Side-chain swaps in a minibinder against ribose 5-phosphate isomerase B

The target is ribose 5-phosphate isomerase B from Bacteria candidate phyla.

Target sequence: MLYLGADHRGFALKESLKRYLAKQGVAFEDLGAASLVPGDDYVDYGLAVAKAVANDPEAHKGVLICGSGIGMSIVANKIKGARAALVTELRQAVAARTDDDSNVLVLEADATTPDRGIEIAEKWLNTSFSGAESHQRRLDKIKELEEGSFC

Starting binder sequence: MSEIAQIYDDYMRLQIAMLLARADTPETRALAREYEAAAPRLSARERYERYNDRLVELMRKYQ

Predicted structure:
């Protein structure tokens, strides 16, 4: 399942992406905001999406959007099993999937045109994890960290 | 109207609506009016390029 979340600064880009996904026949669940909520807090949506993804990190994906993308990245990465990547370039969308098996995409609304944001999301969603030994080994170390005394 | 122009207009109008819902002031109303008044002369993408930085600045001011 694909989950979407954005605060007031990311709301319009999320709605642009939803329109694109609907046209492509891609199923998604919008975890908020569902309407204009001026001044809302990105933490609420970041937590909701990251937890939903973490329920099945190999099958679920998420897209989170706020002004800079930094806050959403921080929140999502505090949730065990979520691997959030802030992506501003197409090259990074590919690397985030192939190298790091990211399951949460984060977009920066302030500096991303709506068509560019859609393009990044499309590329990220359609790129597979490499399965390379070195990439998997690094992911396994991250999993050990999440299961250790630091989590 | 082209699909790209629609994407940009829908985006900018939602962002301006969000800003006005947060702060309905002379400066936020001026942005809204200027964005729409430029439509006869400028494409939706050109209006994004012209007004987006000011939109982001105002959204930061009133967040």
């Amino acid at each position: 399942m694909l989950y979407l979340g954005a605060d007031h600064r990311g709301f319009a880009l999320k709605e642009s992406l939803k329109r694109y996904l609907a046209k492509q026949g891609v199923a998604f669940e919008d975890l908020g905001a569902a309407s204009l909520v001026p001044g809302d807090d990105y933490v609420d949506y970041g937590l909701a999406v990251a937890k939903a993804v973490a329920n099945d990190p190999e099958a679920h994906k998420g897209v989170l959007i706020c002004g800079s993308g930094i806050g959403m990245s921080i929140v999502a990465n505090k949730i065990k099993g979520a691997r959030a990547a802030l992506v501003t370039e197409l090259r990074q969308a590919v690397a985030a999937r192939t190298d790091d098996d990211s399951n949460v995409l984060v977009l920066e609304a302030d500096a991303t045109t709506p068509d560019r944001g859609i393009e990044i999301a499309e590329k990220w969603l359609n790129t597979s994890f490499s399965g390379a030994e070195s990439h998997q080994r690094r992911l396994d170390k991250i999993k050990e960290l999440e299961e250790g005394s630091f989590c | 109207m082209s699909e790209i122009a629609q994407i940009y207009d829908d985006y900018m109008r939602l962002q301006i609506a969000m800003l006005l819902a947060r702060a309905d002031t002379p400066e936020t109303r001026a942005l809204a009016r200027e964005y729409e008044a430029a439509a006869p002369r400028l494409s939706a993408r050109e209006r994004y390029e012209r007004y987006n930085d000011r939109l982001v600045e105002l959204m930061r001011k009133y967040q």

All structures and outcomes described here are computational predictions, and none has been tested by experiment.

The first round applies I7→L + L14→V + Y48→H to the starting binder, and the variant ranks far worse. In the starting design, I7 and L14 lie on the binder's first helix, the former against target P114 and the latter against target F11, A12 and E15. Y48, on the third helix, meets target T113 and P114. The variant cannot be placed reliably on the target, so its contacts are unknown and no single swap can be blamed. The starting design remains the running best.

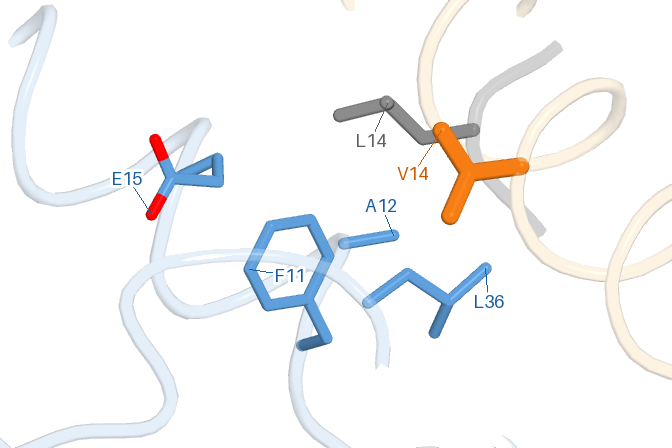
L14→V beside target F11, A12, E15 and L36, with the old side chain in gray, the new one in orange and target residues in blue. Only one of the repeated predictions is pictured each time, with dashes for its possible hydrogen bonds; only those that persist from model to model count as bonds in the text.

The second round, Q6→D + M18→I + R22→I, is predicted to weaken binding. Binder position 6 makes no lasting contact in either form, and position 22 stays against target P38. M18 reaches target H8, F11, L36 and P38, whereas the shorter, branched isoleucine keeps only F11 and L36. Elsewhere, binder Q63 gains packing and a hydrogen bond with target H8, while binder M59 loses target R9. Reduced reach at position 18 is a plausible cause, although it is not isolated.

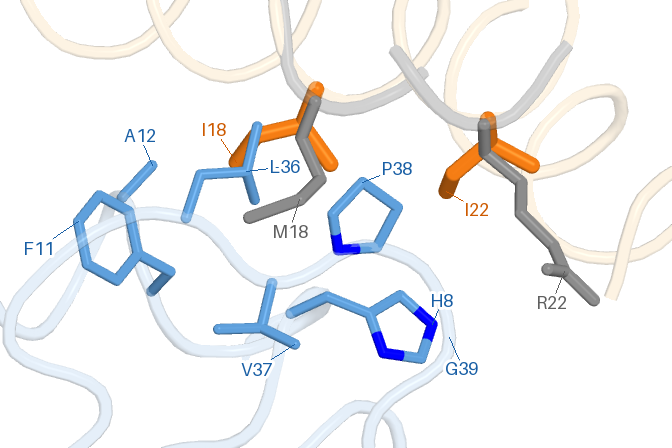
M18→I and R22→I with target H8, F11, A12 and the loop from L36 to G39.

With A21→D, the third round ranks far worse. Binder A21 only grazes target P38, and the variant has no dependable bound arrangement. The alanine may occupy a space too tight for a larger side chain, and proline offers nothing to compensate a charge.

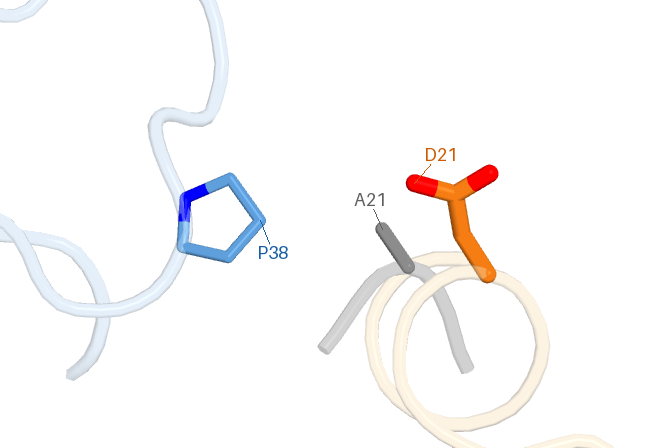
A21→D next to target P38.

The fourth round takes L14→V alone, which is predicted to be strongly deleterious. Leucine rests on F11, A12 and E15 of a target helix, and with valine no credible complex emerges. Valine is shorter and probably cannot cover the same surface. This swap would suffice to explain the first round, though it does not clear the other two made there.

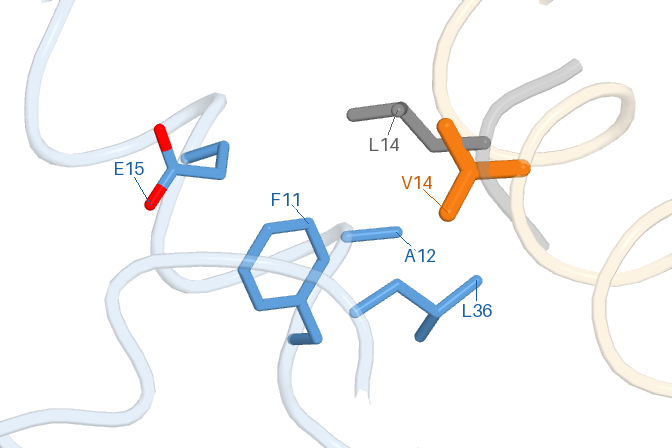
L14→V with target F11, A12, E15 and L36.

In the fifth round, L14→I also ranks far worse, and the binder's placement is again uncertain. Isoleucine matches leucine in size and hydrophobicity but, like valine, branches next to the backbone. Together the two results suggest that the patch at target F11 and A12 selects for shape, although leucine's greater preference for helices may contribute.

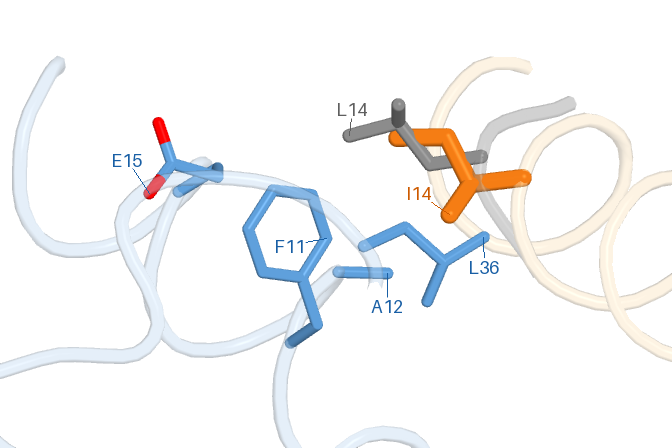
L14→I with target F11, A12, E15 and L36.

The sixth round combines Q6→R + M18→F + A21→R and is predicted to weaken binding greatly. Binder Q6 has no regular partner, but the other two swaps put a rigid ring and a long charged chain where M18 and A21 approach target P38. Crowding against that loop is possible, but there is no trustworthy structure to confirm it.

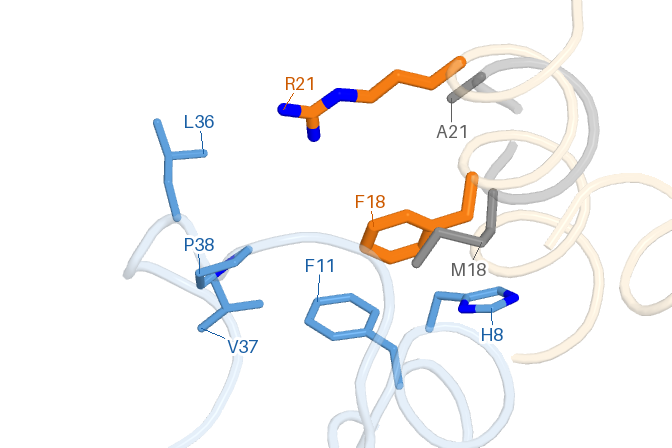
M18→F and A21→R with target H8, F11, L36, V37 and P38.

In the seventh round, M59→F ranks better. From the binder's third helix, methionine touches only target R9, whereas phenylalanine lies against both H8 and R9. A flat aromatic ring suits the planar groups of histidine and arginine, which probably accounts for the gain. The swap is carried forward in the new running best.

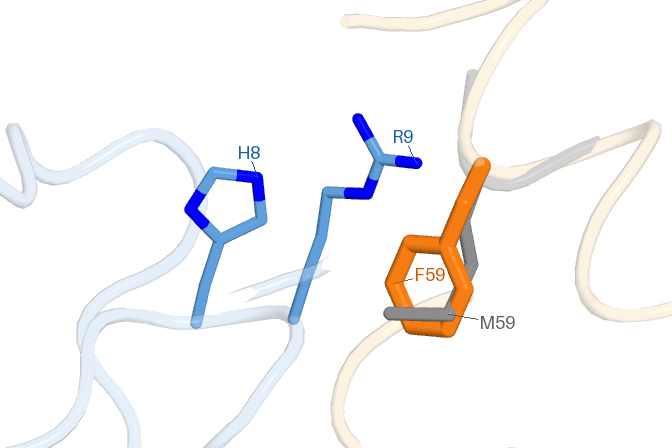
M59→F with target H8 and R9.

The eighth round introduces A21→E, and the design ranks far worse than the running best. Binder A21 now sits against target P38, and with glutamate no convincing complex forms. The extra length and flexibility relative to aspartate bring no rescue, supporting the inference that this position needs a small, uncharged residue.

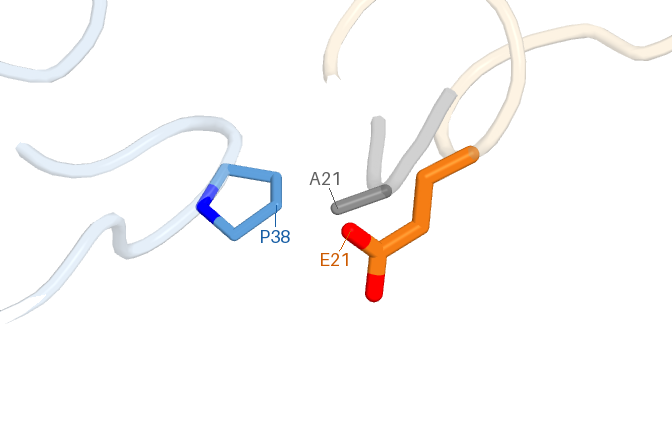
A21→E next to target P38.

Y11→F, in the ninth round, is predicted to be neutral. Either ring contacts target A12, L13 and P114, so the hydroxyl appears dispensable. Packing is lost between binder D10 and target R19 and between binder Y48 and target P114, with no evident net cost. The running best keeps Y11.

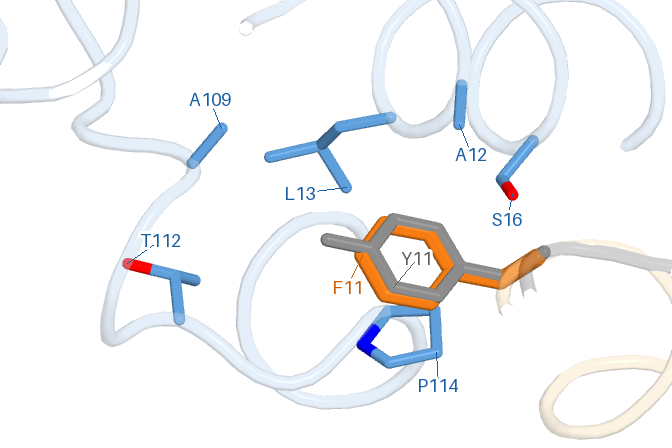
Y11→F among target A12, L13, S16, A109, T112 and P114.

The tenth round, F59→W, is predicted to weaken binding sharply. Phenylalanine fits against target H8 and R9, but the tryptophan variant cannot be positioned with confidence. Its double ring may exceed the available space, so the earlier gain over methionine seems to reflect a particular fit more than bulk alone.

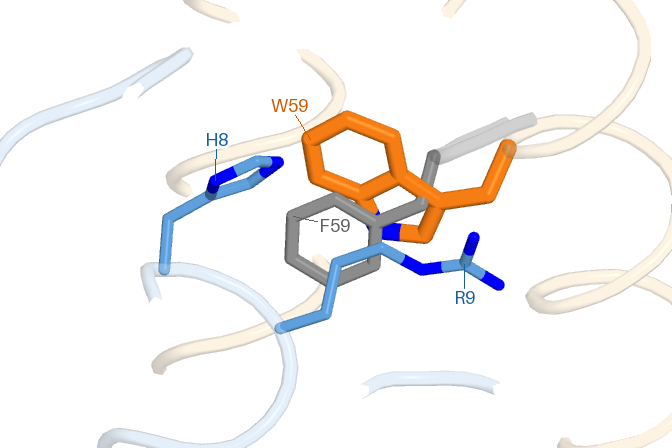
F59→W with target H8 and R9.

The eleventh round makes R22→Y, which is predicted to be beneficial. Arginine contacts target P38, and tyrosine retains that contact while extending to G39. Aromatic rings commonly stack well on proline and on the exposed backbone of glycine, a likely reason why this loop favors the swap. Binder D10 ceases to pack against target R19. The running best now carries Y22 and F59.

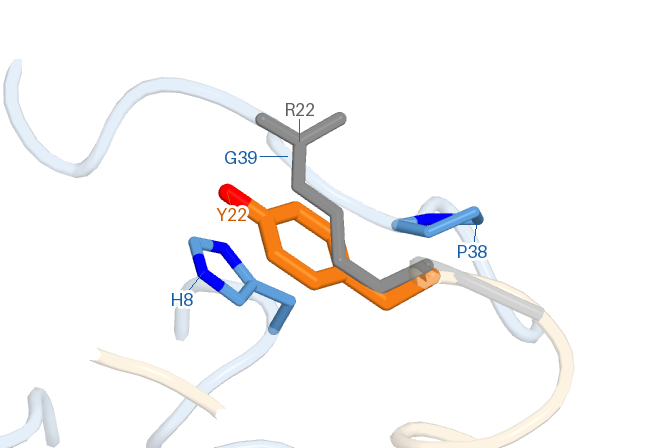
R22→Y with target H8, P38 and G39.

In the twelfth round, L55→Y ranks far worse. Neither residue at this position on the binder's third helix makes a persistent contact with the target, so the contacts do not explain the result. An effect on the binder's own packing is conceivable.

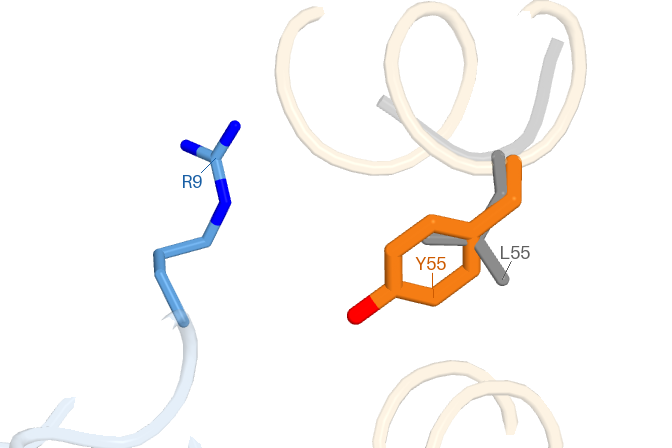
L55→Y shown with target R9.

The thirteenth round, Q15→A + M18→V + Y22→H, is predicted to be deleterious. Alanine only brushes target A12, against which glutamine rests. Valine keeps target H8, F11 and L36 but loses P38, as does binder A21. Histidine contacts target H8 and P38, and replaces tyrosine's packing on G39 with a hydrogen bond to its backbone. As in the second round, shortening M18 accompanies poorer coverage of the target loop, although the swaps cannot be separated.

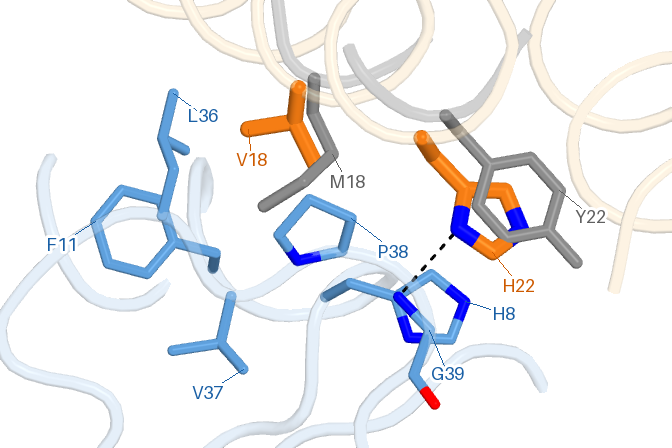
M18→V and Y22→H with target H8, F11 and the loop from L36 to G39.

With I4→K, the fourteenth round ranks about the same as the running best. Both side chains, near the start of the binder's first helix, make only glancing contact with target D115. Lysine offers a complementary charge but forms no salt bridge here, and the swap is not retained.

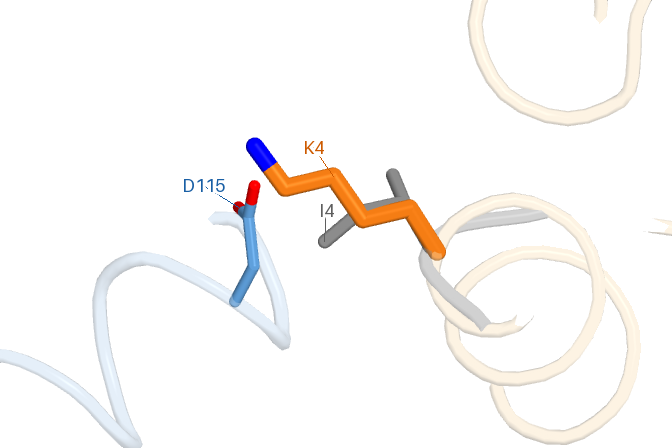
I4→K near target D115.

The fifteenth round applies I4→K + I7→L + V56→I and is predicted to strengthen binding. This time K4 forms a salt bridge with target D115. Where I7 touches only target P114, leucine also reaches D115 and I118, while position 56 stays against target D110. Binder D10 loses its salt bridge to target R19, and binder N52 its hydrogen bond to the backbone of target D110. Since I4→K alone is neutral, the gain appears to need at least one of the other swaps, perhaps because broader packing by L7 helps lysine reach its partner. All three enter the running best.

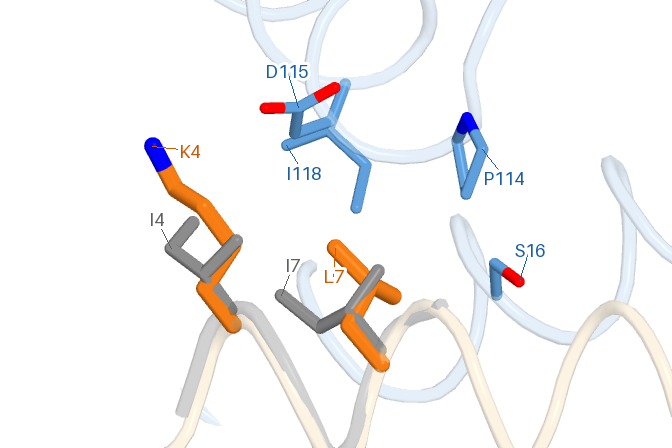
I7→L and I4→K with target S16, P114, D115 and I118.

In the sixteenth round, Y11→L + R45→A + F59→Y ranks far worse. The swaps remove the ring that covers target A12, L13 and P114, delete a positive charge at the fringe of target D115, and add a hydroxyl to the ring beside target H8 and R9. Any of these could matter, and the modelled complex is too uncertain to distinguish them.

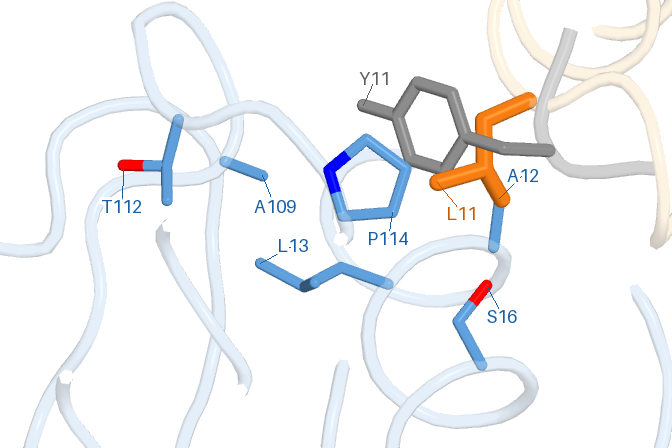
Y11→L among target A12, L13, S16, A109, T112 and P114.

The seventeenth round, L7→K + Y22→M + F59→Q, is predicted to be strongly deleterious. A charged chain replaces the leucine against target P114, D115 and I118. The binder also gives up the ring that by now spans target H8, P38 and G39, and the one at target H8 and R9. No reliable binding mode remains, plausibly because several packing sites are disturbed at once.

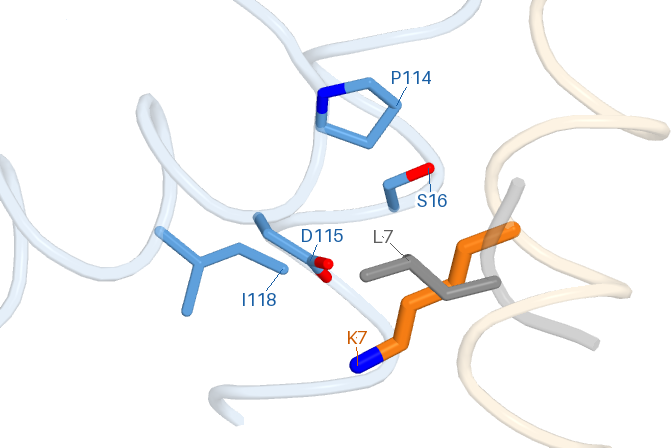
L7→K with target S16, P114, D115 and I118.

The best design overall is that of the fifteenth round, which carries I4→K + I7→L + R22→Y + V56→I + M59→F. It ranks far better than the start, and its interface is predicted with confidence.

Final binder sequence: MSEKAQLYDDYMRLQIAMLLAYADTPETRALAREYEAAAPRLSARERYERYNDRLIELFRKYQ

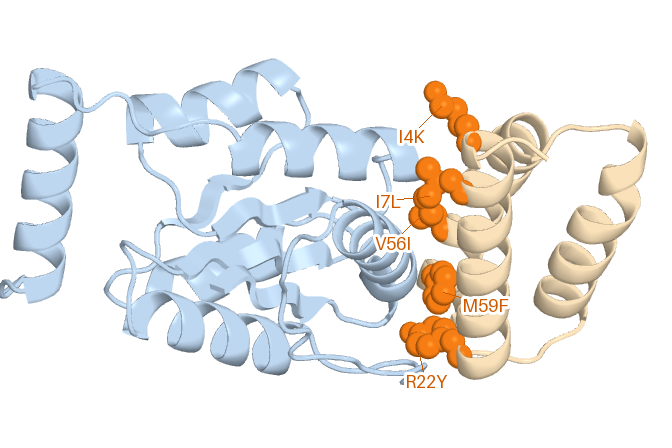
The final complex, with the target in pale blue, the binder in pale orange and the side chains that differ from the start as orange spheres.

Against this target, the predictions favor a binder whose first helix presents a row of closely fitted, largely nonpolar side chains. At its center, they favor leucine at position 14 against target F11, A12 and E15, and accept tyrosine or phenylalanine at 11 against target A12, L13 and P114. At the target loop around P38, they favor alanine at 21 and tyrosine at 22, and probably the long methionine at 18, which is varied only in combinations. On the third helix, they favor phenylalanine at 59 against target H8 and R9. Y22 and F59 are the gains attributable to single swaps.

Binder K4 and L7, facing target D115 and its neighbors, and I56, facing target D110, are supported only as a group. The modelled interface also includes hydrogen bonds from binder Y8 to target T113 and D115, and salt bridges from binder E3 to target K23 and binder R60 to target D110, though these positions are never varied. The predictions disfavor valine or isoleucine at binder position 14, acidic residues at 21, tryptophan at 59 and tyrosine at 55, even though the last makes no lasting contact with the target.